# A minibinder for a LytTR family protein, swap by swap

The starting design is an 87-residue minibinder that sits with a helix against its target and a strand running alongside one of the target's own. The target is a LytTR family DNA-binding domain-containing protein from Alishewanella, possibly a single domain of it. All structures and binding outcomes here come from computation, not from lab measurements.

Target: MYLKSELHYLLVVTTAGQALILANLKDAIGKCRELDGIQPHRSFWVSRSAIVRFKKLGREGVLVLHDHTEIPVSRSKVKAVQLFLEQAPLSSLSP

Starting design: MKFEIEKFKEELKNYFPDLSDEELELLSFSLIILVRVGKPGQPVIVTFEDEGIELELYRDGDEIVIRVYDKDRNYRKTYRIPLKELQ

Folding the sequences together gives this model.
Amino acid sequence: MYLKSELHYLLVVTTAGQALILANLKDAIGKCRELDGIQPHRSFWVSRSAIVRFKKLGREGVLVLHDHTEIPVSRSKVKAVQLFLEQAPLSSLSP
Amino acid sequence: MKFEIEKFKEELKNYFPDLSDEELELLSFSLIILVRVGKPGQPVIVTFEDEGIELELYRDGDEIVIRVYDKDRNYRKTYRIPLKELQ
């Protein structure tokens, strides 16, 4: 699953379909803190389970998802993304 | 989220027994976002990849209203679900 911010909308994208919500990405991330994912760019949030690999492109990069979608990783987020991918999935911490 | 999503999925399966597990998960997440961050009177539009079925979700007081449209935008049915059943 990934979230995309578009002007006044939040787009939720999954393998099952899409949801369109009049909401703010920052608000959604803040009020859904239990989500196991990362914000690699001001306009995107990506779940850990959706990520295949990080592809570093100079000081920036992209996250490659299972459907071959490439999500941008801003310069300021590269280190955070690398550390995030070194951590165990949140689901592995639950019984 | 994982734990709360499973609760929503179980209750929603009573209303939508023909949805797949993945479809129930998208619907459940969309309802959680509607409840936590949604603006009053503003719908959430869920479109399923299979067949293009569309659900329009909104909160009406203590109820969640789900309007169902088919791929041709024909209205099919409305469900009213007490918010307490999802929590």

The binder's second helix sets L26, F29, I33 and V37 against the target, and its R36 forms a salt bridge with target E34. Along the first strand and the loop after it, binder I45, T47 and E49 make backbone hydrogen bonds to target L20, Q18 and A16. Each new design is built from, and compared with, the best so far, called the reference.

## The strand pairing and the helix face

Would the T47N design outcompete the reference for the target? Prediction: plausibly not, as they look evenly matched. Threonine and asparagine make the same backbone hydrogen bond with target Q18. That bond uses no side-chain atoms, which probably explains the tolerance. T47 stays.

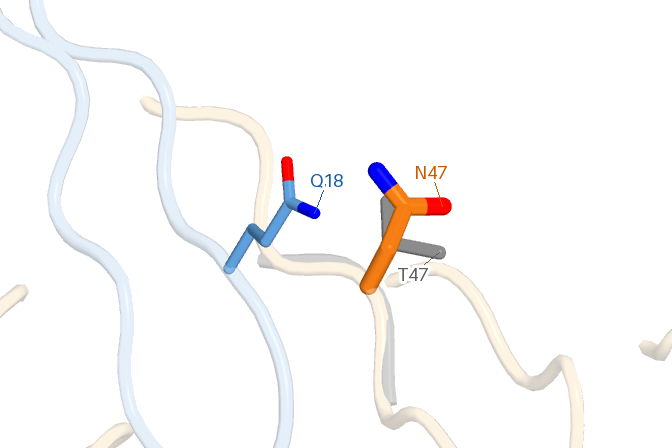
T47N beside target Q18, with the old side chain in gray, the new one in orange and the target in blue. Here and below, any dashes link polar atoms that lie close in one sampled model; the text follows the consensus of the predictions, so the two can differ.

Does the binder attach better after S30F? Prediction: no, it attaches far less well. The helix residue S30 only grazes target A19, and with phenylalanine there the binder cannot be placed reliably on the target. A likely reading is that a large ring does not fit where the small serine sits.

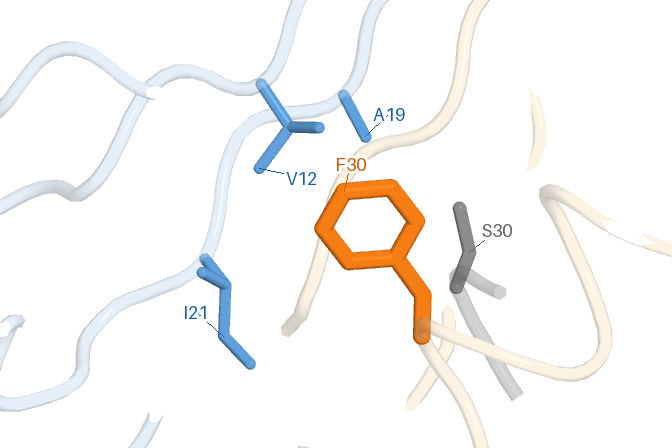
S30F with target V12, A19 and I21.

Is the L26K design a poorer binder than the reference? Prediction: yes, a far poorer one. Binder L26, a helical turn before S30, rests against target G17 and Q18, while the lysine design has no dependable bound arrangement. Leucine can cover the backbone that a glycine leaves exposed, and a charge there may be costly to shield from water.

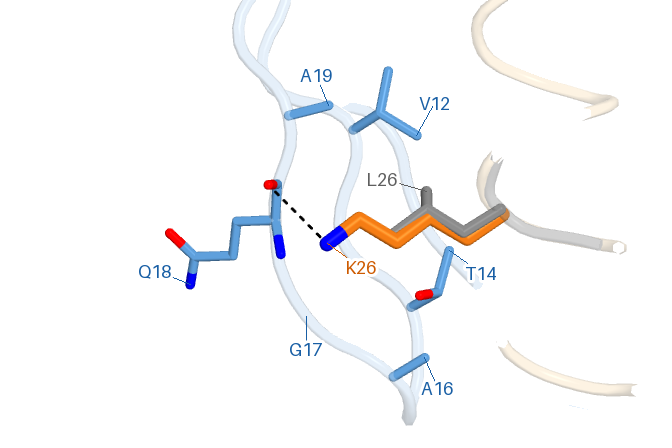
L26K with target V12, T14 and A16 through A19.

Can M1V and I33S together be regarded as beneficial for engaging the target? Prediction: no, they are highly detrimental. In the reference, binder M1 at the start of the chain touches target E34, and helix residue I33 lies against target I21. After the swaps, the binder's placement is uncertain. Losing the hydrophobic contact with I21 is a plausible cause, but this design cannot separate the two changes.

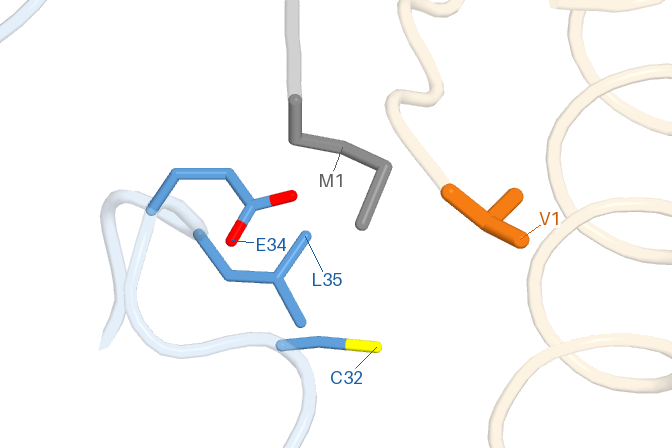
M1V, laid onto the reference's pose, with target C32, E34 and L35.

Does L26P weaken the interaction? Prediction: yes, severely. No convincing complex emerges once the leucine against target G17 and Q18 is gone. Proline lacks the backbone NH that a helix uses for hydrogen bonding, so it may distort this one. Since helix-friendly lysine also fares badly, leucine's nonpolar packing probably matters in itself.

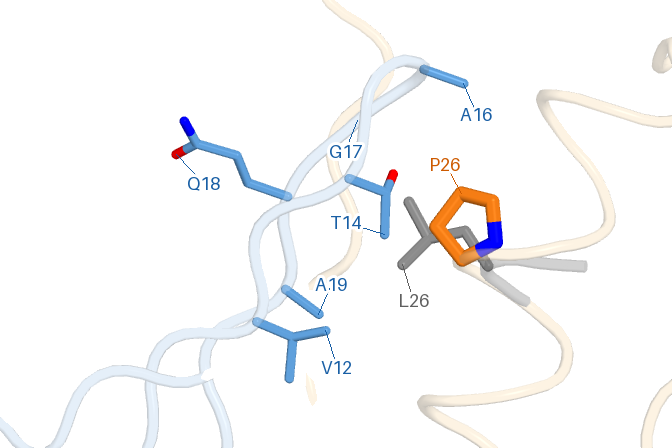
L26P with target V12, T14 and A16 through A19.

Would a design with S30P and E49D beat the reference to the target? Prediction: no, it would plausibly lose by a wide margin. Helix position 30 trades a faint contact with target A19 for packing against I21. In the loop, D49 keeps the backbone bond to target A16 and also leans on A16 and G17. Elsewhere, binder I5, F29 and I33 pick up target L35, C32 and A28, respectively, while V37 loses target D27.

Added contacts need not mean better binding. A mid-helix proline could strain the fold, though neither swap is tested alone. The starting design remains the reference.

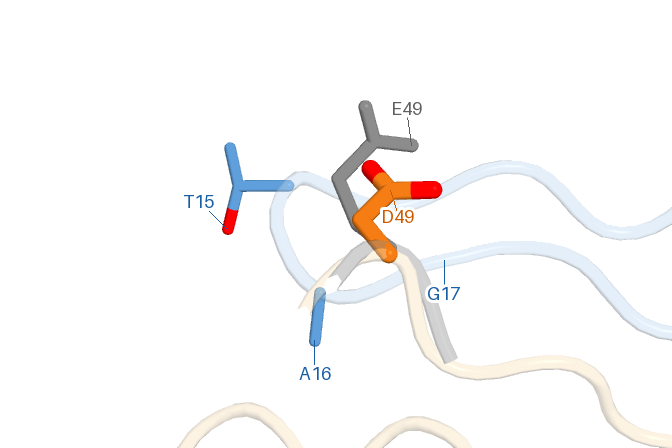
E49D with target T15, A16 and G17.

## The far end of the helix and the turn into the strand

After V35L, does the binder hold the target better than before? Prediction: yes, it attaches better. Neither valine nor leucine at this helix position makes a lasting contact with the target, so the contacts do not explain the gain. Leucine generally suits helices better than valine and may steady the binder's own fold. V35L joins the reference.

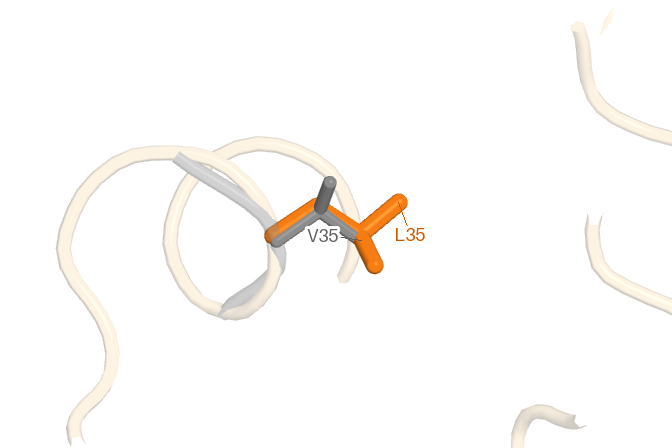
V35L in the binder, with no target residue near enough to be drawn.

Is the design with Q42A and I45L a poorer binder than the reference? Prediction: no, it is a better one. Loop position 42 touches target L22 before and after, and strand position 45 keeps its backbone bond to target L20. Binder M1 gains a contact with target C32. With the local contacts unchanged, this design alone cannot say which swap helps or why. Both are carried forward.

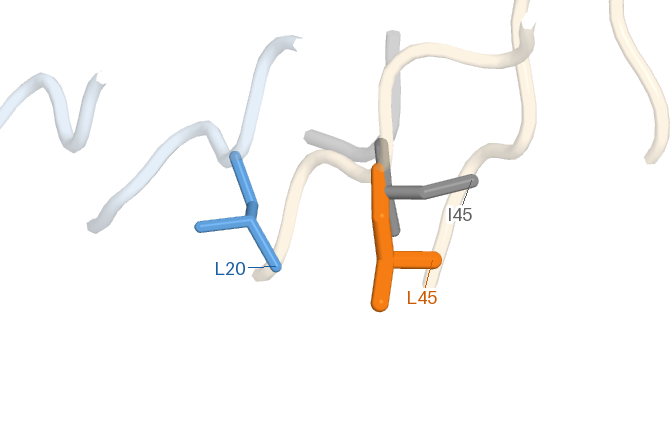
I45L beside target L20.

Does R36E count as beneficial for engaging the target? Prediction: no, it is detrimental. From the helix, R36 forms a hydrogen bond to the backbone of target K31 and a salt bridge with target E34. Glutamate instead lies against K31 and pairs with its charge. Binder F29 and I33 gain target C32 and A28, but binder M1 lets go of target C32, E34 and L35.

The new salt bridge apparently does not cover those losses. Arginine can donate a hydrogen bond to a backbone carbonyl, which a charged glutamate side chain cannot. R36 stays.

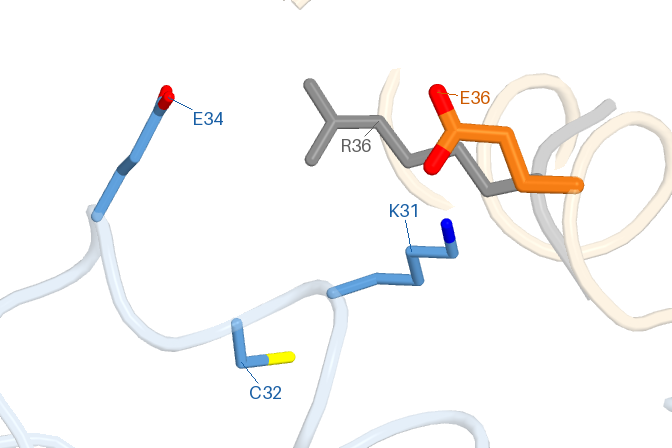
R36E with target K31, C32 and E34.

Does I33D loosen the binder's hold on the target? Prediction: yes, drastically. Binder I33 meets target I21, and aspartate in its place leaves no trustworthy binding geometry. Burying a carboxylate against a hydrocarbon side chain is probably too costly. This fits the earlier design containing I33S, although it does not clear M1V of a role there.

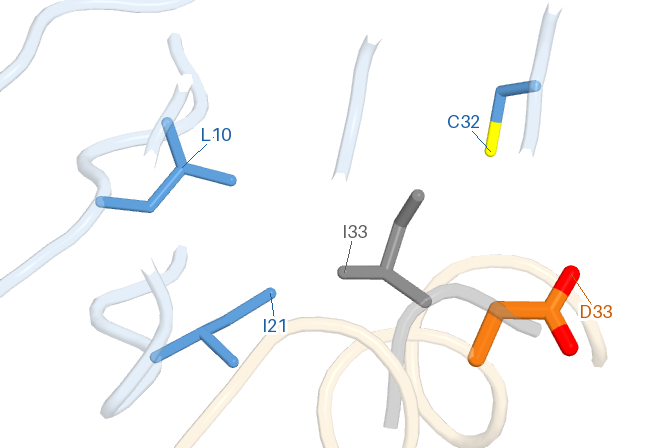
I33D, laid onto the reference's pose, with target L10, I21 and C32.

Would the L34Y design outcompete the reference? Prediction: yes, plausibly it would. Leucine at this helix position has no consistent contact with the target, whereas tyrosine reaches target I21. Binder K39, in the following loop, also gains a backbone hydrogen bond with target L22. The longer aromatic side chain seems to extend the hydrophobic patch and may help seat the loop. L34Y enters the reference.

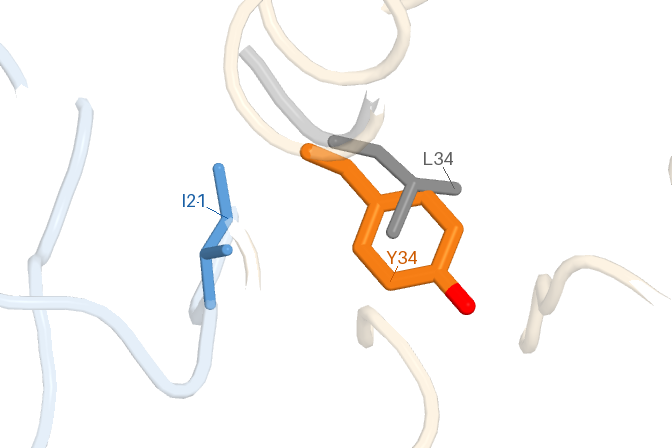
L34Y beside target I21.

## Along the target's strand and its adjoining loop

Does the binder attach better after L45I, which restores the original strand residue? Prediction: no, about as before. The backbone bond to target L20 is present either way. This points to Q42A as the likelier source of the earlier joint gain, with the caveat that binder Y34 has arrived since. The reference keeps L45.

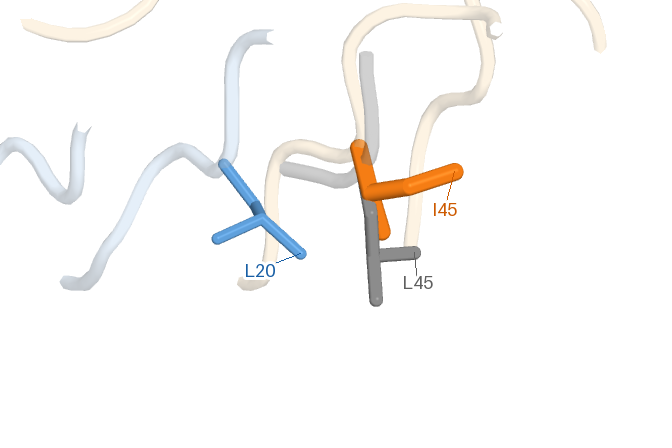
L45I beside target L20.

Does K39I make for a poorer binder? Prediction: no, an equivalent one. Loop residue K39 both touches target L22 and shares a backbone hydrogen bond with it, while isoleucine keeps only the packing. Either that bond contributes little or the nonpolar side chain makes up for it. K39 is retained.

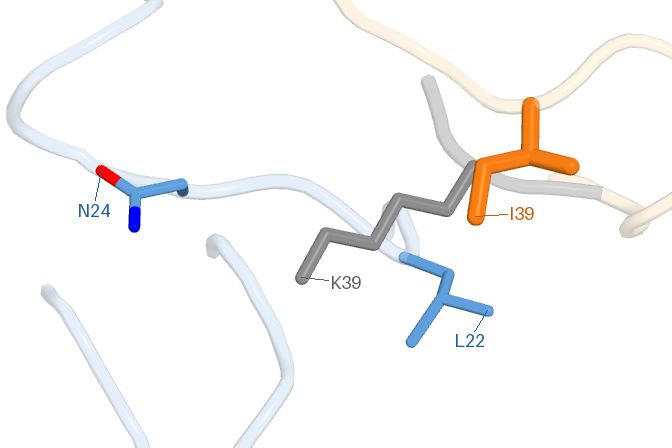
K39I with target L22 and N24.

Can E23P be called beneficial for binding? Prediction: no, it is inconsequential. Binder E23 just brushes target A16, and proline settles against it. Binder L45 adds packing with target L20, while binder E4 comes close to the like-charged target E34, so small effects may cancel. Proline is also usually easier to accommodate early in a helix, as here, than deeper within it. The swap is not kept.

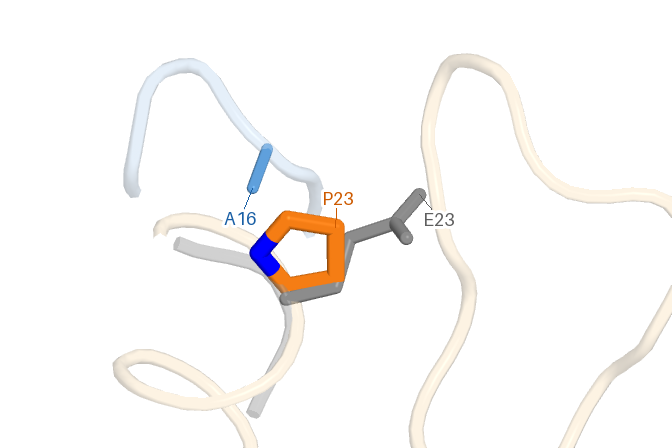
E23P beside target A16.

Does L45Y weaken the interaction? Prediction: no, it is essentially unaffected. Tyrosine preserves the backbone bond to target L20 and also rests against that residue. With isoleucine, leucine and tyrosine all faring alike, this strand position appears to work mainly through its backbone. L45 stays.

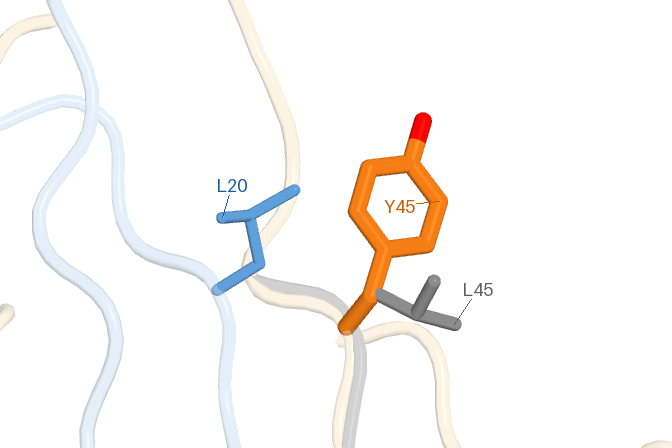
L45Y beside target L20.

Would the E49L design win the target from the reference? Prediction: plausibly not, since the two look level. Leucine keeps the loop's backbone bond to target A16 and adds contact with A16 and G17. The backbone again seems to matter more than the side chain, and the reference is unchanged.

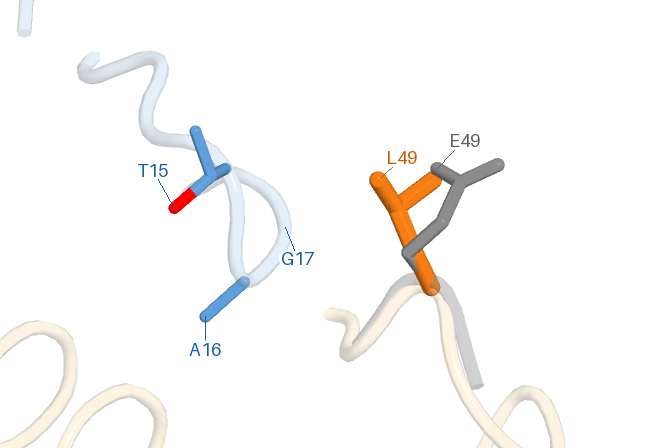
E49L with target T15, A16 and G17.

## The whole interface

The best design overall is the one made by L34Y, which also carries V35L, Q42A and I45L. It is predicted to bind far better than the start, and its interface is modelled with confidence.

Final design: MKFEIEKFKEELKNYFPDLSDEELELLSFSLIIYLRVGKPGAPVLVTFEDEGIELELYRDGDEIVIRVYDKDRNYRKTYRIPLKELQ

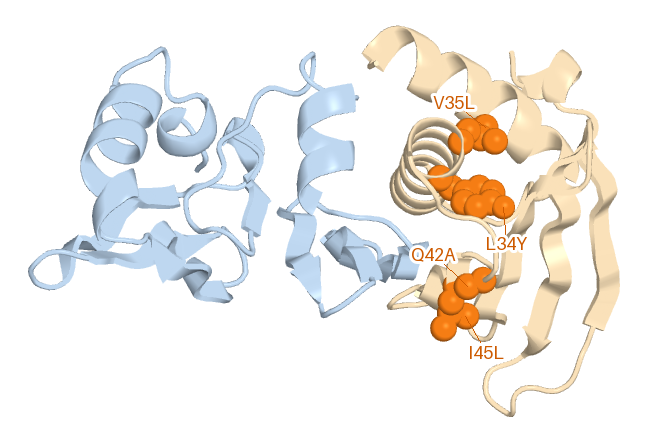
The final complex, with the target in pale blue, the binder in pale orange and side chains that differ from the start as orange spheres.

The predictions favor a binder helix with a hydrophobic face. That means leucine at 26 over target A16 to Q18, isoleucine at 33 against target I21 and C32, and tyrosine at 34 also covering I21. Binder F29 and V37 complete the face, though neither is varied. Arginine is preferred to glutamate at 36, where it engages target E34 and the backbone of K31. Leucine at binder position 35 is favored without a steady contact, and alanine at 42 probably helps.

Beside the helix, the favored designs pair the backbone of binder positions 45, 47 and 49 with target L20, Q18 and A16, and the single swaps tried there are all tolerated. What the predictions disfavor is lysine or proline at 26, a bulky ring at 30 and a negative charge at 33 or 36. Proline at 30 and serine at 33, each seen only alongside another swap, are probably best avoided too.